Client: The site on major tail protein V mixes small greasy side chains with charged groups and exposed backbone. How does a binder cover such a surface without stranding polar groups away from water?

The target sequence: MFRGWVSSIGKAVTAKEVITRTVKVTNVGRPSMAEDRSTVTAATGMTVTPASASVVKGQSTTLTVAFQPEGVTDKSFRAVSSDKTKATVSVSGMTITVNGVAAGKVNIPVVSGNGEFAAVAEITVTAS

The starting minibinder, 91 residues long: SNYSRNLGLRSLEIELDKDGRYIINMLFRVKSKYMLRFMDLWEEMQRRIPDGLPSFDMTQDSKYRMTVVVRIEIKELSDSIIKFLEEIANN

Backbone model:
Amino acid sequence: MFRGWVSSIGKAVTAKEVITRTVKVTNVGRPSMAEDRSTVTAATGMTVTPASASVVKGQSTTLTVAFQPEGVTDKSFRAVSSDKTKATVSVSGMTITVNGVAAGKVNIPVVSGNGEFAAVAEITVTAS
Amino acid sequence: SNYSRNLGLRSLEIELDKDGRYIINMLFRVKSKYMLRFMDLWEEMQRRIPDGLPSFDMTQDSKYRMTVVVRIEIKELSDSIIKFLEEIANN
Repeated sequence: MFRGWVSSIGKAVTAKEVITRTVKVTNVGRPSMAEDRSTVTAATGMTVTPASASVVKGQSTTLTVAFQPEGVTDKSFRAVSSDKTKATVSVSGMTITVNGVAAGKVNIPVVSGNGEFAAVAEITVTAS
Repeated sequence: SNYSRNLGLRSLEIELDKDGRYIINMLFRVKSKYMLRFMDLWEEMQRRIPDGLPSFDMTQDSKYRMTVVVRIEIKELSDSIIKFLEEIANN
């Protein structure tokens, strides 16, 4: 039952990922020609602020999600922690609470509910 | 085969280290529009591999693509985990 597998990279992950602030995807709802959909206000962007932060283990910090423009109909989003042993997340409204668990760095990807926007925050959990 | 998850899996490696632990590394190149499906898979990995302590690193390659490297360390590579890895790797 086991499959052969292939390493296309030649090695494990390395190094220095630069998680730079917010990713924006500008292509919203490519128009269906000749359609009338005037009742929906589509987002043109999503931001997560701050793009990076620190938190002491045992403590929490917050990230704020915002959609552009004001009045966007669908403001839903999902957020996950890249490593629950270092930090966990919970969501209430437009706020992501990041709980520090153990020292280390994690990514907090945030994706709009329609899947069109993604942003990644970097959280550094410190021992003290 | 079904490629419905279409997450841009580029490699899946399973190594056995000196301590008898299996190290599973998966490289994905995920289009931004499929990040929601990656998040579904991420949650499923944590559910289906309870001893694995999965983690990932993420790097943005462009406006439209993320590179995600998932790492899972486990003591036993059970039949259910193998089946799950095959589901992920079903090209």

Consultant: It has to fit the nonpolar parts closely and offer partners to the polar groups it buries. Every structure and outcome here is a computed prediction, and real binding may differ. Each variant makes swaps in the template, meaning the best binder so far, and is compared with it.

Client: Weaker or stronger: the binder with Met39→Trp and Asp57→Ser?

Consultant: Met39, on the binder's first helix, nestles among target Arg78, Val80, Pro109, Val110 and Val111, while Asp57, on its third strand, only grazes target Asn107. Much weaker, by prediction, so the template stays. The variant has no dependable bound arrangement. Tryptophan's rigid rings may not fit where flexible methionine does, though the two swaps aren't separated.

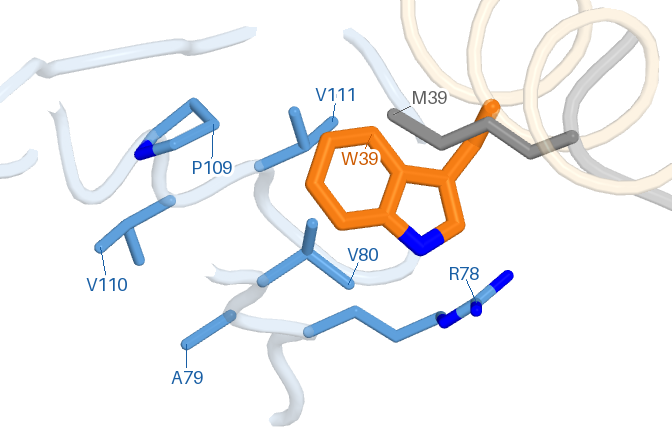
Met39→Trp beside target Arg78, Val80, Pro109 and Val111, with the old side chain gray, the new one orange and target residues blue. Each close-up shows one of several predicted models, with close polar atoms joined by dashes; the text counts only contacts that most of the models share.

Client: Would Leu36→Phe with Met66→Ile hurt how this binder sticks?

Consultant: Leu36, on the first helix, rests against target Arg78 and Val111, and Met66, on the fourth strand, against target Val120. No, likely no real effect, and neither is kept. The binder sits differently, with Phe36 making a backbone hydrogen bond to target Arg78 and touching Gly115, while Ile66 has no lasting contact. Gains may offset losses.

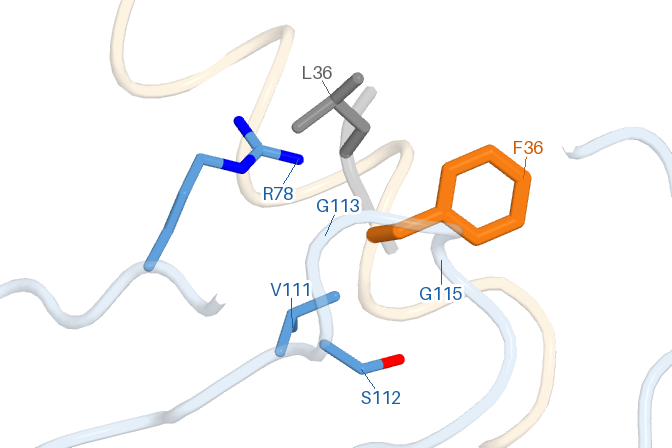
Leu36→Phe beside target Arg78, Val111 and Gly115.

Client: Is Leu36→Phe with Met58→Leu expected to keep, gain or lose binding?

Consultant: Leu36 again starts on target Arg78 and Val111. Met58, on the third strand, covers target Pro109 and Val120 and makes a backbone hydrogen bond to Asn107. Likely to keep it, so the template stands. Phe36 repeats its contacts, and Leu58 retains the bond and target Val120, suggesting leucine is a fair substitute. As the binder shifts, its Met35 trades target Val111 for Ala118, and its Trp42 loses a hydrogen bond to target Ser81.

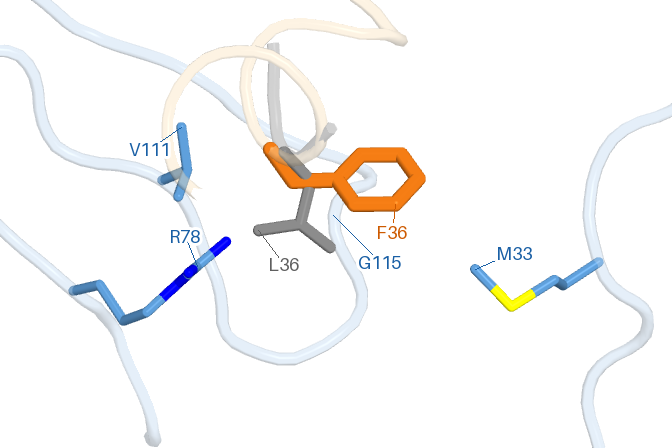
Leu36→Phe near target Arg78, Val111 and Gly115, with the old binder overlaid on the new pose.

Client: Tell me what Met39→Tyr with Glu86→Leu does to affinity.

Consultant: Met39 fills the patch around target Val80, Pro109 and Val111, whereas Glu86, on the second helix, has no regular target partner. The pair lowers predicted affinity sharply and is dropped. No convincing complex emerges. Both variants with an aromatic ring at binder position 39 fare badly, which suggests crowding, although each carries another swap.

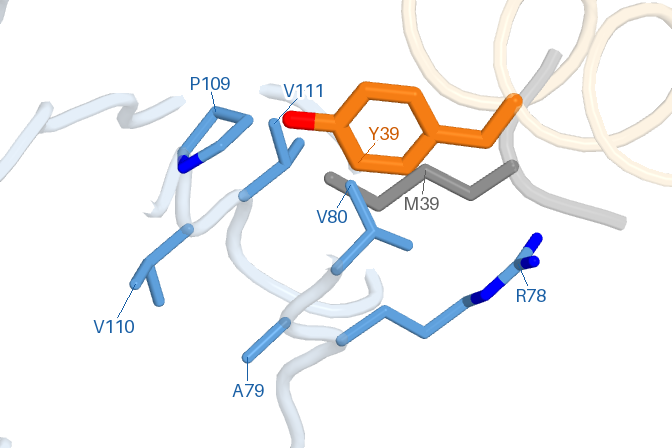
Met39→Tyr among target Arg78, Val80, Pro109 and Val111.

Client: Can I order Ser32→Leu without worrying about losing binding?

Consultant: Ser32 sits in a binder loop and just brushes target Gly115. Yes, binding is predicted to improve greatly, and this becomes the template. Leu32 lies against target Glu116, Phe117 and Ala118, and a shift brings binder Leu53 onto target Thr85. A nonpolar side chain probably buries surface that small, polar serine leaves wet.

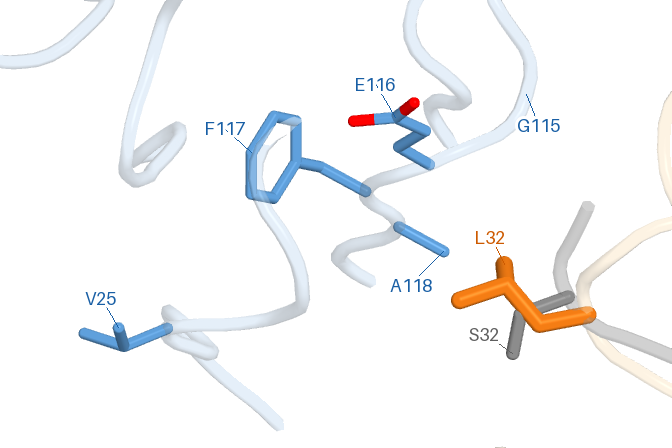
Ser32→Leu beside target Gly115, Glu116, Phe117 and Ala118.

Client: Does Pro54→Leu with Gln60→Arg leave binding unchanged?

Consultant: Both are on the third strand, where Pro54 skims target Ser82 and Gln60 has no settled contact. No, predicted binding goes up, and both join the template. Arg60 hydrogen-bonds to the backbone of target Ala118, Leu54 only skims target Ser82 and Asp83, and binder Leu53 leaves target Thr85. Arginine's long reach to a backbone carbonyl is a plausible reason, but removing proline from a strand could also help.

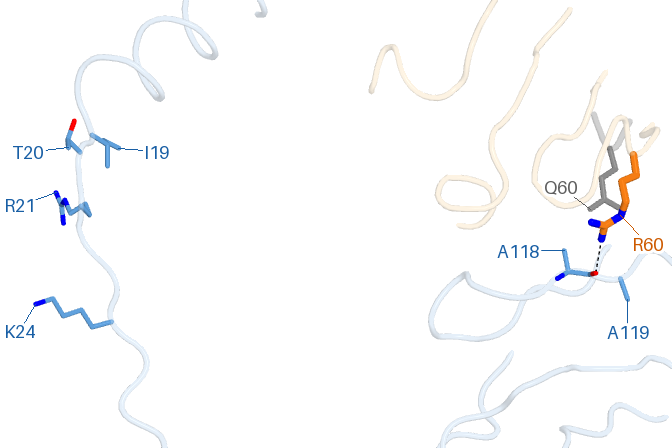
Gln60→Arg near target Thr20, Arg21, Ala118 and Ala119.

Client: Is the binder weaker or stronger with Leu36→Met and Asp40→Glu?

Consultant: Leu36 now touches target Arg78, Val111, Gly113 and Gly115, with a backbone hydrogen bond to that arginine. Asp40, a helical turn along, forms a salt bridge with it. Far weaker, the prediction says, so neither is kept. Met36 still meets target Arg78 and Val111, but Glu40 loses the bridge. Glutamate keeps the charge, so its extra length may misplace it, though Met36 could share the blame.

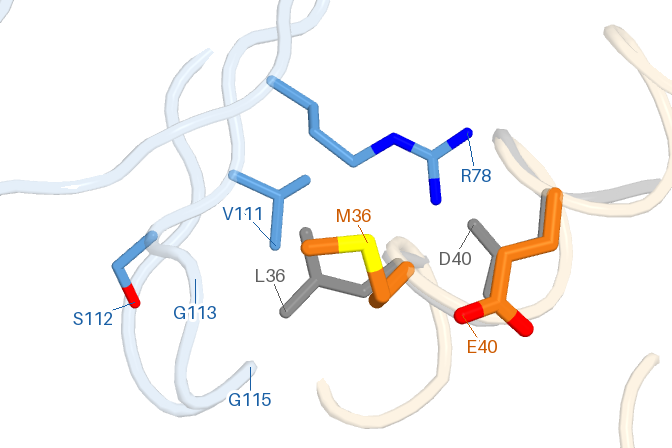
Leu36→Met and Asp40→Glu near target Arg78 and Val111, with the old binder overlaid on the new pose.

Client: Would Phe56→Gln hurt the binder's grip?

Consultant: Phe56, on the third strand, lies over target Val80, Ser81, Ser82 and Pro109, and pairs backbone to backbone with Ser82. Yes, it's predicted to hurt badly, so phenylalanine stays. Gln56 manages only a hydrogen bond to the backbone of target Ser82, and binder Leu32, Trp42 and Ser55 also lose contacts. The ring appears to seat the wider interface, which a polar amide cannot do.

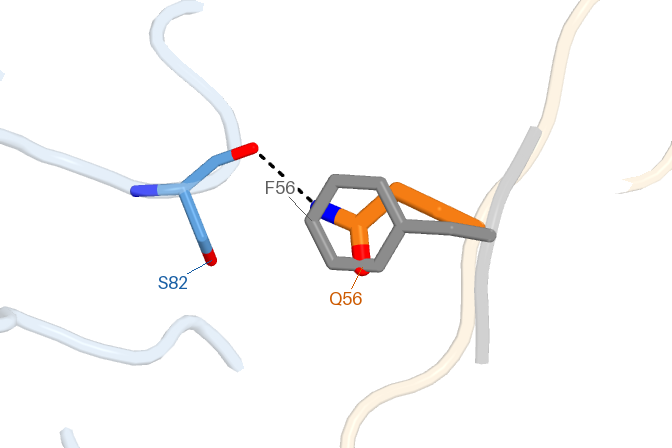
Phe56→Gln beside target Ser82, with the old binder overlaid on the new pose.

Client: Should I expect Trp42→Leu with Asn90→Ile to keep, gain or lose binding?

Consultant: Trp42, on the first helix, presses on target Val80 and Ser82 and hydrogen-bonds to the backbone of Ser81. Asn90, on the second helix, has no stable contact. Likely to lose a great deal, so the template holds. Neither new residue engages the target, and binder Met58 loses its bond to target Asn107. Leucine lacks tryptophan's broad face and ring NH, the likelier cause, though it isn't isolated.

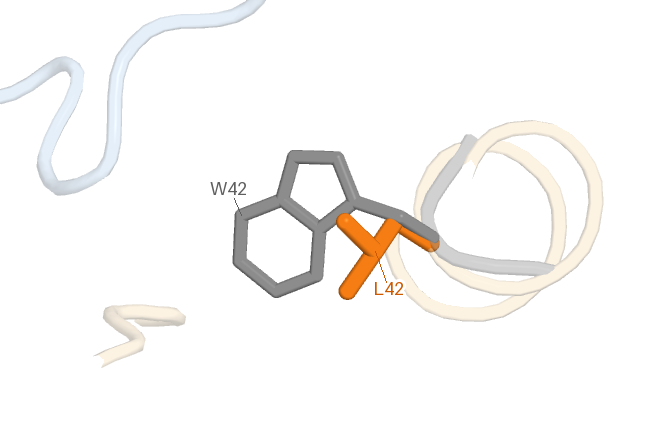
Trp42→Leu, with the old binder overlaid on the new pose and no target residue near enough to draw.

Client: Tell me how Asp40→Gln with Phe56→His affects affinity.

Consultant: Asp40 pairs with target Arg78, and Phe56 covers the patch by target Val80 and Pro109. Computed affinity falls steeply, and both swaps are discarded. The binder docks differently, with Gln40 disengaged and His56 only hydrogen-bonding to the backbone of target Ser82. Losing a charge and making the ring smaller and more polar could each be costly.

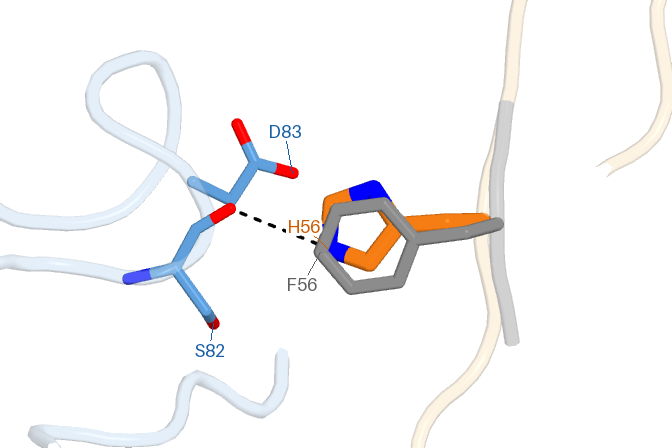
Phe56→His near target Ser82 and Asp83, with the old binder overlaid on the new pose.

Client: Can I order Leu36→Gln with Met58→Ile and not lose binding?

Consultant: Leu36 lies against target Arg78, Val111, Gly113 and Gly115, while Met58 touches target Pro109 and bonds to Asn107. Yes, binding is expected to hold steady, though the template stays as it is. Gln36 keeps hold of target Arg78 and hydrogen-bonds to the backbone of Ser112 and Gly113. Ile58 loses its bond but leans on target Asn107 and Val120. Polar contacts seem able to replace some greasy ones here.

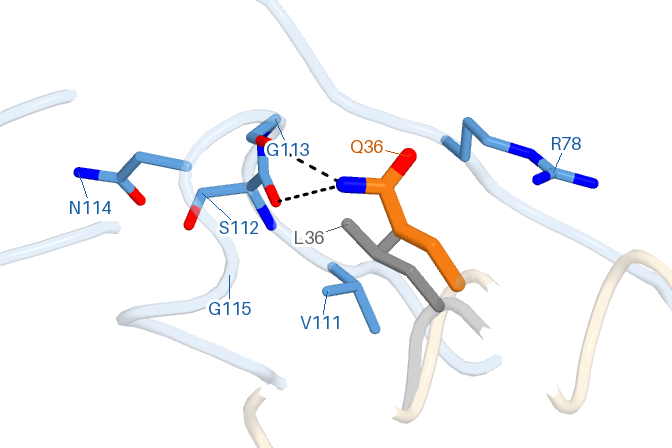
Leu36→Gln beside target Arg78, Val111, Ser112 and Gly113.

Client: Is binding unchanged by Lys33→Tyr with Arg60→His?

Consultant: Lys33, in a binder loop, grazes target Gly115, and Arg60 bonds to the backbone of target Ala118. No, modelled binding goes down, so neither is adopted. Tyr33 adds no closer contact, His60 merely brushes target Val120, and binder Trp42 slips off target Ser82. Histidine is probably too short for arginine's hydrogen bond, although Tyr33 may contribute.

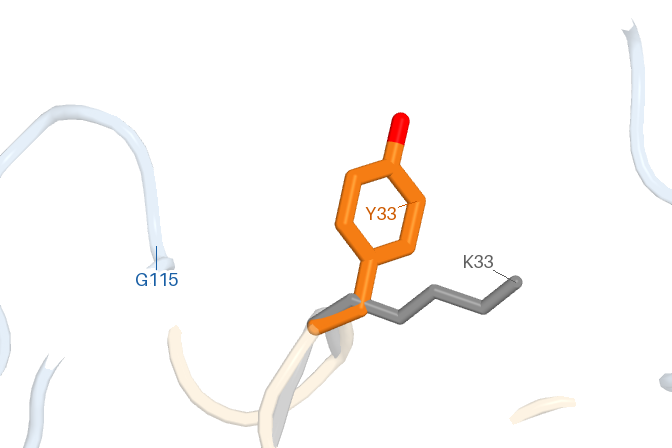
Lys33→Tyr near target Gly115, with the old binder overlaid on the new pose.

Client: Weaker or stronger with Ser4→Leu and Leu32→Val?

Consultant: Ser4, in a loop near the binder's start, has no persistent contact, and Leu32 spans target Glu116, Phe117 and Ala118. Stronger, as predicted, and both enter the template. Leu4 also has no steady partner, and Val32 touches only target Phe117. Binder Phe56 gains a backbone hydrogen bond to target Ser82, while binder Leu36 lets go of target Arg78. These contacts don't clearly explain the gain or say which swap earns it.

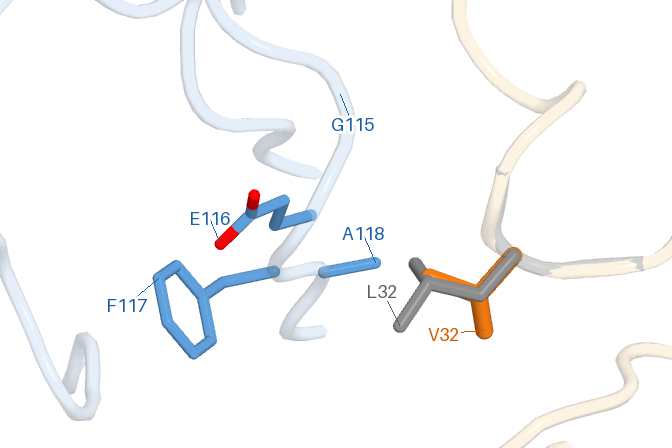
Leu32→Val beside target Glu116, Phe117 and Ala118, with the old binder overlaid on the new pose.

Client: Would Asp57→Gln hurt how it sticks?

Consultant: Asp57 makes only glancing contact with target Asn107. No, the prediction shows no real effect, and aspartate stays. Gln57 is just as marginal, though a shift brings binder Met39 against target Ala79. This side chain probably contributes little, charged or not.

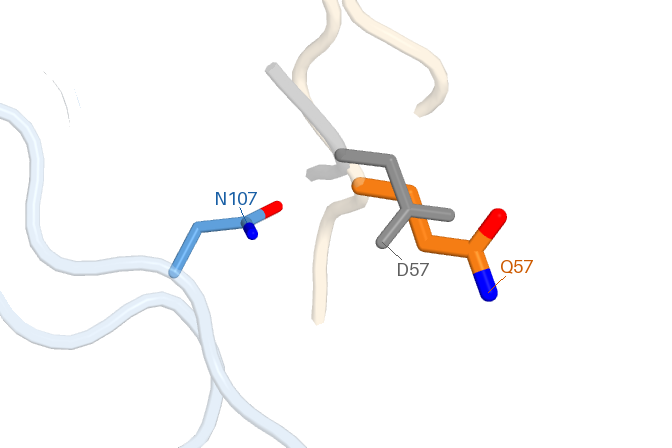
Asp57→Gln beside target Asn107.

Client: Is the Leu36→Val variant expected to keep, gain or lose binding?

Consultant: In this template, Leu36 rests on target Val111 and Gly115. Likely to lose binding, so leucine remains. Val36 scarcely reaches target Arg78, Val111, Ser112 and Gly115. Valine is shorter and less suited to a helix, and since phenylalanine and glutamine are tolerated in earlier variants, reach may matter more than greasiness.

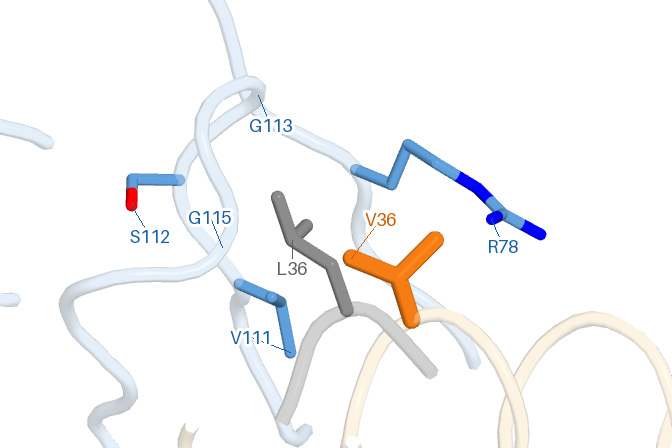
Leu36→Val near target Arg78, Val111, Ser112 and Gly115.

Client: Tell me what Arg10→Leu with Phe56→Val does to affinity.

Consultant: Arg10, on the first strand, brushes target Thr20 and Arg21. Phe56 covers target Val80, Ser81, Ser82 and Pro109 and hydrogen-bonds to Ser82. The pair greatly lowers predicted affinity and is not kept. The variant finds no reliable placement. Valine probably cannot fill the ring's space, consistent with the other replacements of Phe56, though Leu10 may add to the loss.

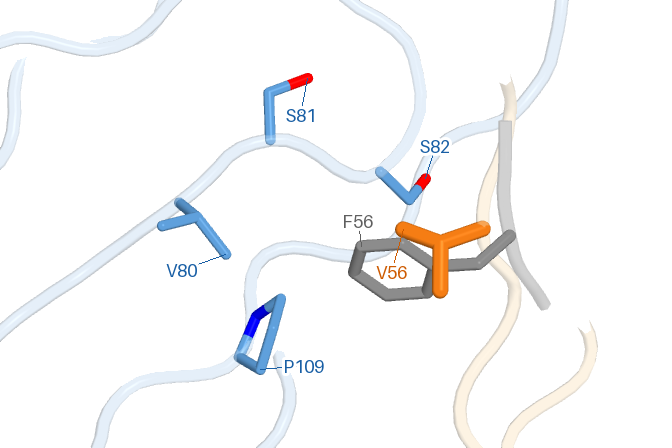
Phe56→Val near target Val80, Ser81, Ser82 and Pro109, with the variant overlaid on the earlier design's pose.

Client: Which design ranks best overall?

Consultant: The one carrying Ser4→Leu, Ser32→Val, Pro54→Leu and Gln60→Arg. It is predicted to bind far better than the start, and its interface is modelled with confidence.

Its sequence: SNYLRNLGLRSLEIELDKDGRYIINMLFRVKVKYMLRFMDLWEEMQRRIPDGLLSFDMTRDSKYRMTVVVRIEIKELSDSIIKFLEEIANN

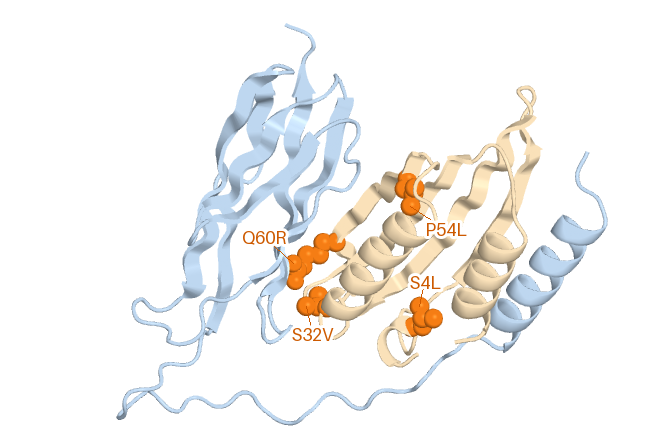
The whole final complex, with the target pale blue, the binder pale orange and side chains that differ from the start as orange spheres.

Client: What does this target want from a binder?

Consultant: The predictions favor a closely fitted nonpolar core over target Val80, Pro109 and Val111. The binder supplies flexible Met39, the ring of Phe56, and Trp42 with its hydrogen bond to the target's backbone. Beside that core, binder Asp40 and Glu43 pair with target Arg78.

At the edges, they favor valine or leucine at binder position 32, against target Phe117, and a long hydrogen-bond donor such as arginine at 60, reaching target Ala118. Binder position 36 seems to need reach, while 57 and 58 accept some change.

They argue against bulky aromatics at binder position 39, small or polar residues at 56, a smaller side chain at 42, valine at 36, and disturbing Asp40, even with glutamate. The advice for 39, 40, 42 and 60 is less certain because it rests on paired swaps.